The target is the HTH-type transcriptional repressor YtrA from Verrucomicrobia bacterium ADurb.Bin122: MPPLLSIDLHNGVPAYRQIMDQIKLQIATGLLPAGAELPSTRTLSAELALNPMTVSKAYGLLERDGILERRRGQTLTVRAVSDSEAQTGRTEPLRQHLAAAAALARQLDIPPAEALRIFKAALHEKPSA

The starting design is a 63-residue minibinder: MFRIVAFEDDGVLYEVDGERYRAVDDEESYLEFARRLSAATPDDEEFDRSMRALFEHFERLDQ

Computed backbone of the complex, before any changes:
């Protein structure tokens, strides 16, 4: 099954972060249910054309954060979470992306009102999720 | 045959078919490690375990 990940190497977000955020999003939306197995590091890195260390880093951090867990040796699977954890996890990836975007906006001297307009426009240019 | 020989302060010493190599914390070194590991084993679990060990060592040094 092909992965549902789409990595953009030119948007200022490290690739391992993009992998983590997209996996968290798929978990939050139910596309990756609890107990689902993740592809191997070899398979995913080949599919994404990324250094295997990048995928290994993303997987390792997701495991450390309790989002993924290992079963029967080294197979990574989605850990089941409580309803409270699921609600918090739903918004946390967005918050993390916005923190990075805010830092960029400050570096470019973009006023907060303009940054908000850019984000609002971005929300309306894509199909709602 | 692949094995990790030692975790050093700024590198990881590993062995492939009796020859020793050293991985450092940079992208080229990670690609060479992965290439040699892939050539040494068809087992995805061994690959993943070894890549994870490399990541965890260098992540520990960054902490």
């Amino acid at each position: 099954m092909p992965p549902l990940l789409s990595i953009d190497l030119h948007n200022g977000v490290p690739a391992y972060r993009q992998i983590m955020d997209q996996i968290k999003l798929q978990i939050a939306t139910g596309l990756l249910p609890a107990g689902a197995e993740l592809p191997s590091t070899r398979t995913l890195s080949a599919e994404l054309a990324l250094n295997p260390m990048t995928v290994s880093k993303a997987y390792g951090l997701l495991e450390r954060d309790g989002i993924l867990e290992r079963r029967r040796g080294q197979t990574l699977t989605v850990r089941a979470v409580s309803d409270s954890e699921a609600q918090t996890g739903r918004t946390e990836p967005l918050r993390q992306h916005l923190a990075a975007a805010a830092a960029l906006a400050r570096q470019l001297d973009i006023p907060p009102a303009e940054a908000l307009r850019i984000f609002k426009a971005a929300l309306h240019e894509k199909p709602s999720a | 045959m692949f094995r990790i020989v030692a975790f050093e302060d700024d590198g990881v010493l590993y062995e492939v078919d009796g020859e020793r190599y050293r991985a450092v914390d940079d992208e080229e070194s990670y690609l060479e490690f992965a290439r040699r590991l892939s050539a040494a084993t068809p087992d995805d679990e061994e690959f993943d375990r070894s890549m994870r060990a490399l990541f965890e060592h260098f992540e520990r040094l960054d902490q």

The site on the target includes a polar stretch at S40, T41 and R42, and a helix that follows N51 and presents P52, M53, S56, K57, G60, L61, E63 and R64. Target R70, on a strand, and Q74, in a loop, lie alongside. All structures and outcomes here are computed, and none has been measured in an experiment. Each candidate is made from the parent sequence, meaning the best design so far, and is compared with it.

Incorporating L54Y, in the binder's second helix, is predicted to reduce affinity. Neither the starting design nor this candidate can be placed reliably on the target, so no contacts explain the result. Leucine stays.

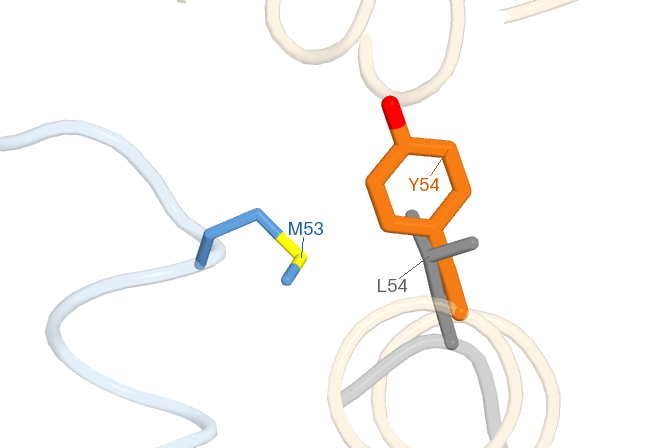
Binder mutation L54Y beside target M53, with the old side chain in gray, the new one in orange and the target's residues in blue. Each close-up shows one of several predicted models, with close polar atoms joined by dashes; the description keeps to bonds found in a majority of the models.

After D44I, also in the second helix, the predicted affinity for the target is lower. A negative charge gives way to a branched hydrocarbon, but the binding mode remains unresolved and the cause is unclear. The mutation is dropped.

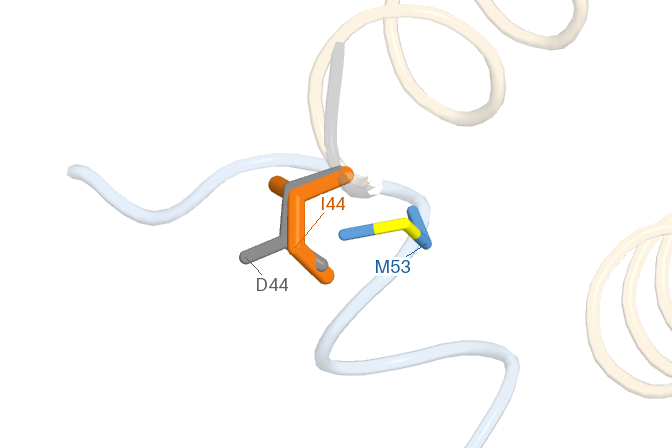
D44I near target M53, with the old binder laid onto the new pose.

M51D, when placed in the parent sequence, unfavorably shifts modelled binding. It turns a flexible, nonpolar side chain on the second helix into a short, charged one. Losing hydrophobic surface may matter, although there is no dependable complex in which to check. Methionine is retained.

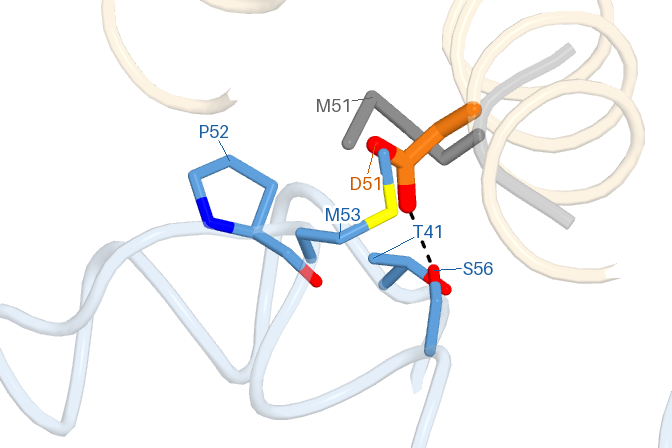
M51D with target T41, P52, M53 and S56.

Incorporating P42N and M51L together is expected to reduce affinity. The first removes a rigid proline from the loop between the binder's helices, and the second keeps position 51 nonpolar but adds a branch. The placement is still uncertain, and neither mutation can be blamed alone. Both are discarded.

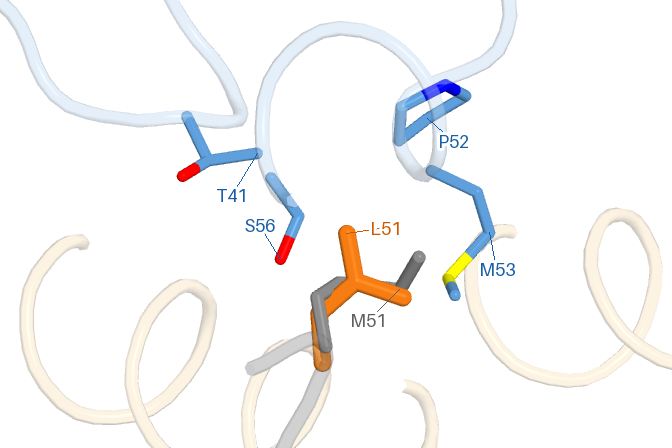
M51L with target T41, P52, M53 and S56.

After Y30H, in the first helix, the predicted affinity is far higher. The binder now takes up a well-defined position, with H30 lying against target M53. The smaller ring may fit more easily beside that methionine, though there is no reliable earlier pose for comparison. This candidate becomes the parent sequence.

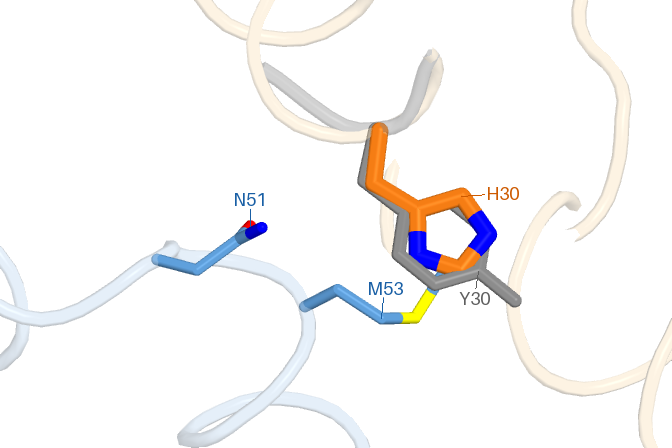
Y30H beside target N51 and M53.

M51W, placed in this new parent, shifts predicted binding very unfavorably. Binder M51 nestles against target P52 and M53, while its backbone hydrogen-bonds to target S56. With tryptophan, the defined pose disappears. A rigid double ring probably cannot fit where the slender methionine does, so M51 stays.

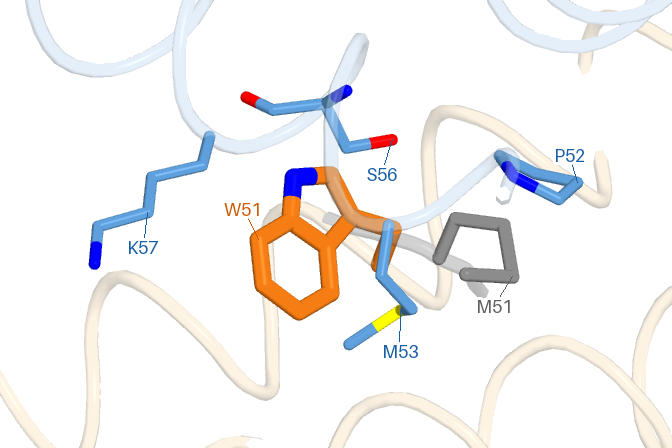
M51W with target P52, M53, S56 and K57.

Incorporating F47E, in the second helix, is predicted to reduce affinity sharply. The parent's phenylalanine rests against target T41, R42 and P52, whereas the glutamate candidate finds no settled placement and is rejected. An acid might look like a good partner for the target's arginine, but this spot appears to depend on the packing of the phenyl ring.

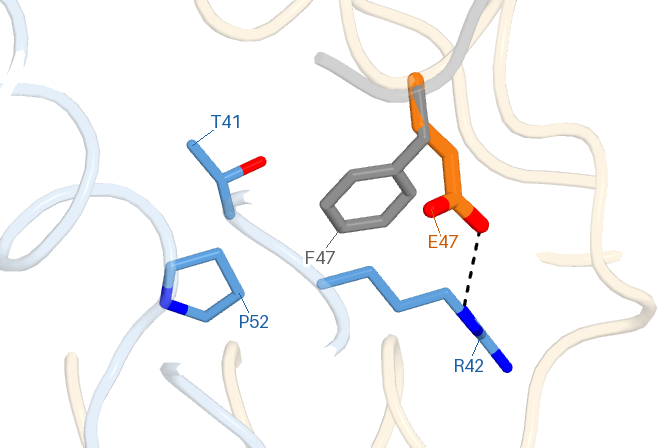
F47E with target T41, R42 and P52.

After R52E, the computed affinity is lower. Binder R52, on the second helix, forms a salt bridge with target E63 and lies against the like-charged target R70. Glutamate reverses the arrangement, pairing with R70 while sitting close to E63, and binder F47 loses its contact with target T41. Either charge meets both attraction and repulsion here, so arginine's advantage may come from its reach and packing. R52 is kept.

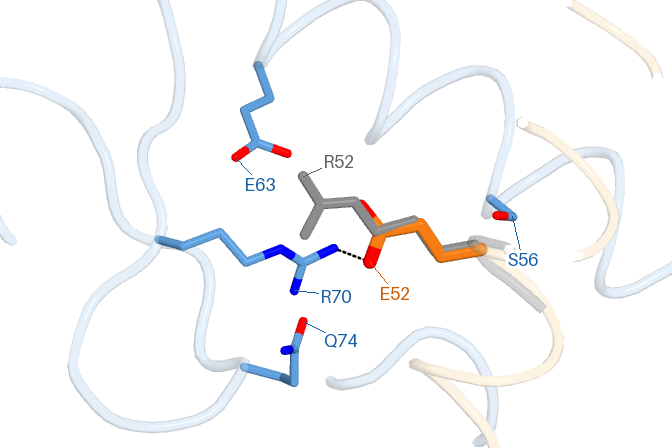
R52E among target S56, E63, R70 and Q74.

E27T, when placed in the parent sequence, causes a large unfavorable shift in modelled binding. Binder E27, in the first helix, hydrogen-bonds through its backbone to target N51, and with threonine the complex is no longer well defined. A side chain can affect a backbone contact: threonine branches close to the main chain and may disturb the helix that presents it. The parent is unchanged.

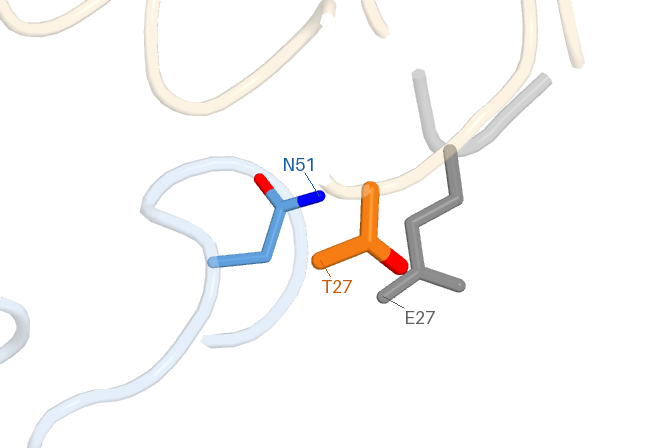
E27T beside target N51.

Incorporating S50I and F55W, both in the second helix, is predicted to boost affinity. Binder F55 lies across target M53, K57 and L61, and tryptophan keeps those partners while extending over target G60. Glycine has no side chain, which leaves room on a helix surface for a broad ring. Binder position 50 makes no lasting target contact as either residue. Elsewhere, packing is lost between binder F47 and target T41, and between binder R52 and target R70. Tryptophan offers the more visible explanation, but this candidate cannot separate the two mutations. Both enter the parent sequence.

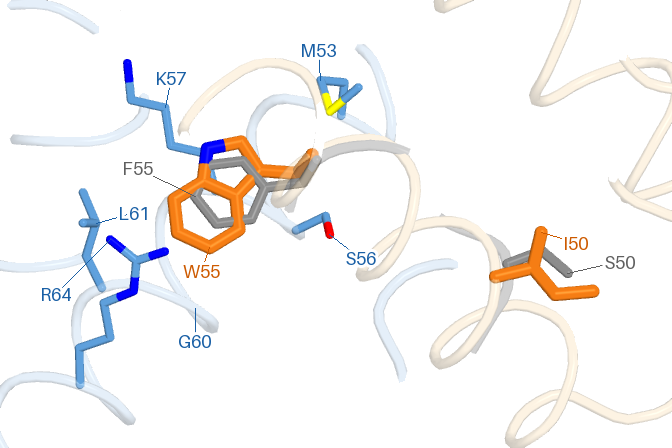
F55W and S50I with target M53, S56, K57, G60, L61 and R64.

After H30Q and W55F, the predicted affinity is much lower. Glutamine still touches target M53, as histidine does. The restored phenylalanine contacts target M53, S56 and K57 but gives up G60 and L61. New packing of binder R52 on target R70, and of binder F58 on target M53, does not compensate. The loss could come from either mutation or both, and H30 and W55 remain.

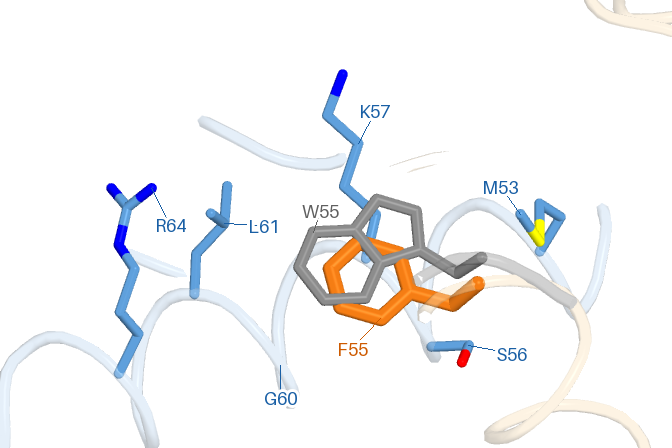
W55F with target M53, S56, K57, G60, L61 and R64.

E27D and H30Y, placed together in the parent sequence, unfavorably shift predicted binding. Aspartate preserves the backbone hydrogen bond to target N51, and tyrosine preserves the packing against target M53, so the contacts do not explain the decline. Aspartate's weaker preference for helices or tyrosine's bulk could contribute. Notice that in this background a tyrosine at position 30 is compatible with a defined pose. Neither mutation is kept.

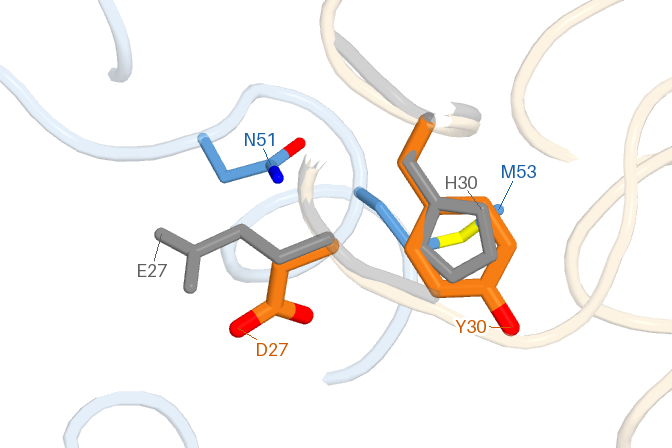
H30Y and E27D beside target N51 and M53.

Incorporating E59D, near the end of the second helix, is expected to boost affinity. The glutamate only grazes target R64, while the aspartate forms a salt bridge with it. Because the charge is unchanged, the gain probably comes from geometry, with the shorter side chain holding its carboxylate where the arginine can meet it. E59D joins the parent sequence.

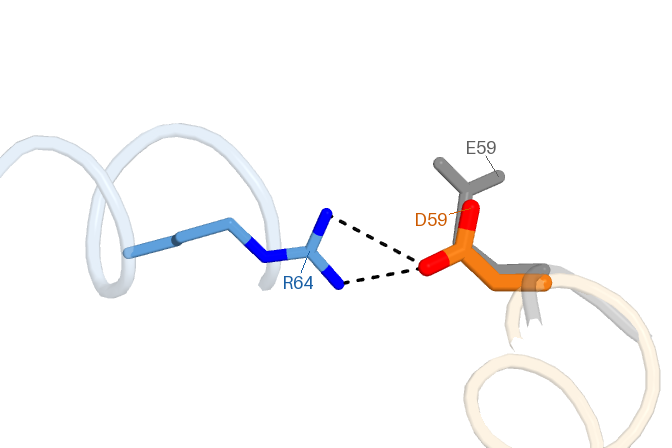
E59D beside target R64.

After L31R and F47A, the modelled affinity is far lower. On the first helix, arginine leans on target N51 just as leucine does. Alanine, however, gives up the ring's packing against target R42 and P52 and scarcely reaches R42. Binder D48 gains a hydrogen bond to target T41 but loses one to the backbone of target R42. The backbone bonds from binder D43 to target R42 and from binder M51 to target S56 also vanish. Removing the ring plausibly loosens this region, although L31R may share the blame. Both are discarded.

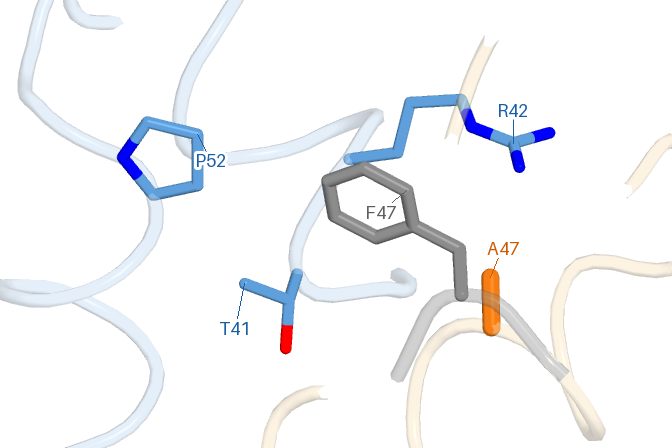
F47A with target T41, R42 and P52.

F47W, when placed in the parent sequence, shifts computed binding very unfavorably. Tryptophan keeps the contacts with target R42 and P52 and adds target T41. New hydrogen bonds link the backbone of binder P42 to target R42, and binder D48 to target T41. Yet target R42 loses its bonds to binder S38 and the binder's D43 backbone, and target S56 loses its bond to the binder's M51 backbone. The larger ring seems to gain contact by displacing its neighbors, which shows why a mutation must be judged across the whole interface. F47 stays.

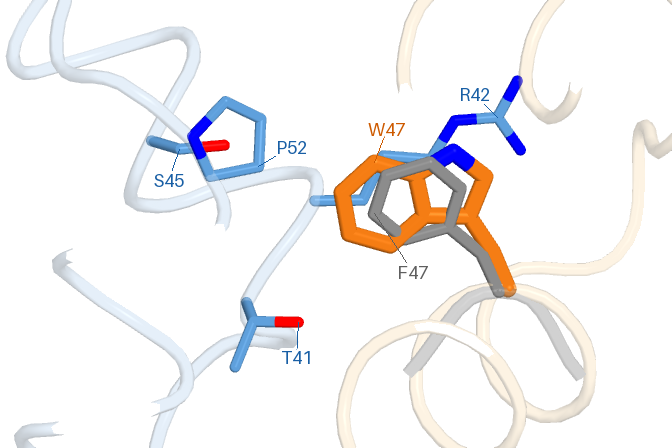
F47W with target T41, R42, S45 and P52.

Incorporating P42A and E45A is predicted to leave affinity essentially unaltered. In the binder's loop, proline and alanine alike only brush target R42. Early in the second helix, E45 rests against target Q74, and alanine keeps just a trace of that contact. Neither side chain appears to contribute much, though opposing effects could cancel. The parent is retained.

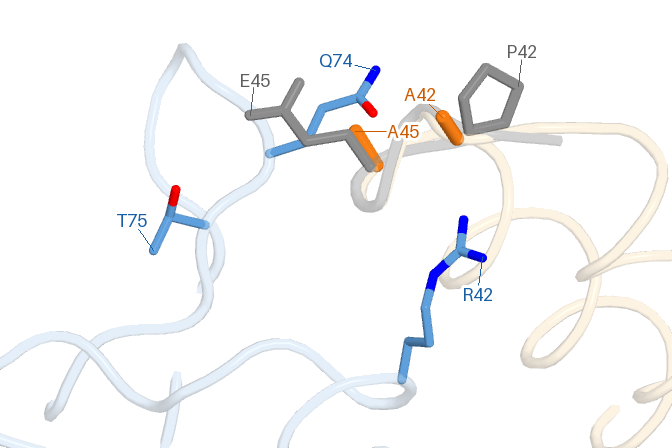
E45A and P42A with target R42, Q74 and T75.

After E45A alone, the predicted affinity is about the same. The glutamate's contact with target Q74 is gone, and alanine makes no persistent contact in its place. With the mutation isolated, that interaction looks dispensable. There is no gain either, so E45 remains.

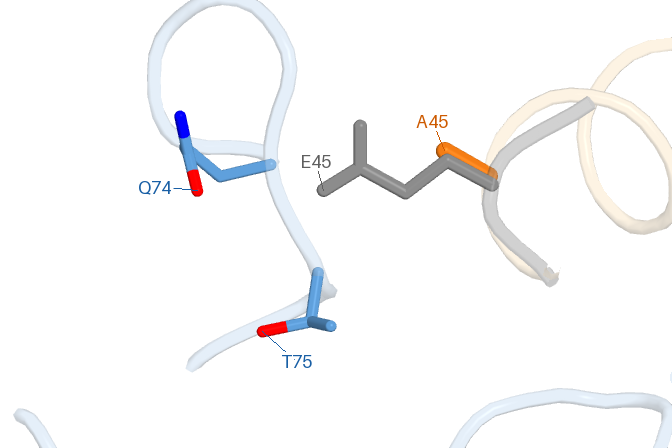
E45A beside target Q74 and T75.

S38N and D48Q, when placed in the parent sequence, leave modelled binding roughly where it was. On the first helix, asparagine takes over serine's hydrogen bond to target R42. On the second, D48 packs against target S40 and T41 and bonds to the target backbone at T41 and R42. Glutamine keeps the T41 contacts and lets go of S40 and R42, adding hydrogen bonds to the target's T41 side chain and Q74 backbone. Binder R52 also trades its packing on target G60 for target R70. One polar network seems to replace another of similar worth, and the mutations are not carried forward.

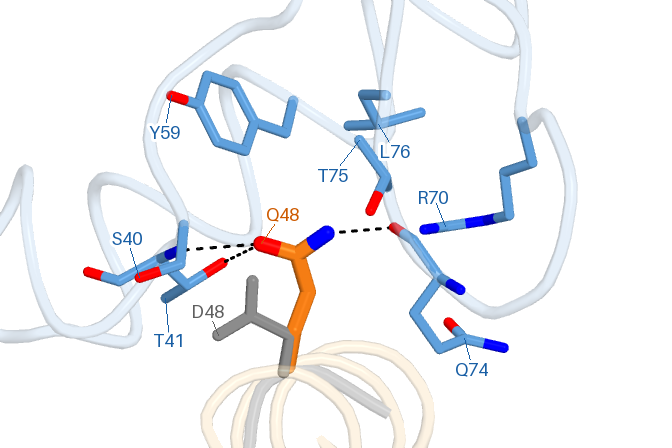
D48Q with target S40, T41, Y59, R70, Q74, T75 and L76.

The best design overall carries Y30H, S50I, F55W and E59D, and is predicted to bind far better than the starting design: MFRIVAFEDDGVLYEVDGERYRAVDDEESHLEFARRLSAATPDDEEFDRIMRALWEHFDRLDQ

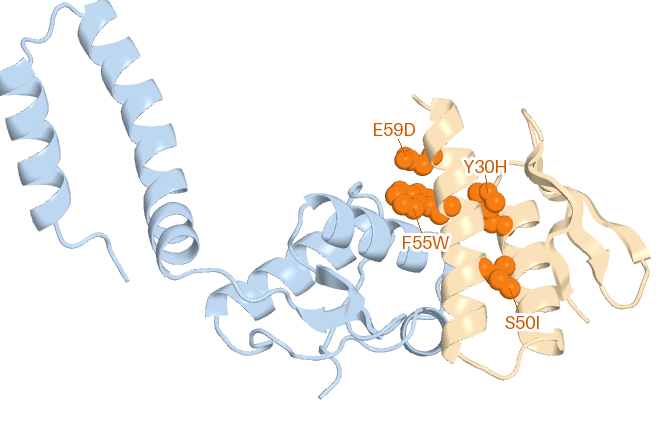
The whole final complex, with the target in pale blue, the binder in pale orange and the side chains that differ from the start as orange spheres.

Against this target, the predictions favor a binder that covers target P52 and M53 and their surroundings with closely fitted side chains: histidine at binder position 30, phenylalanine at 47 and methionine at 51, supported by A34 and L54. Tryptophan at 55, favored in the company of I50, extends the covered surface toward target G60 and L61.

Around that core, they favor aspartate at binder position 59 to pair with target R64, arginine at 52 to pair with target E63, and glutamate at 27, where the backbone meets target N51. Target R42 is held by binder S38, D44, D48 and the loop backbone. Binder positions 38 and 48 accept a joint change to other hydrogen-bonding residues, while 42 and 45 tolerate alanine.

The predictions argue against tryptophan at binder positions 47 or 51, an acid at 47 or 52, threonine at 27, and probably the removal of the ring at 47. They reward bulk and charge only where these fit without disturbing the neighboring contacts.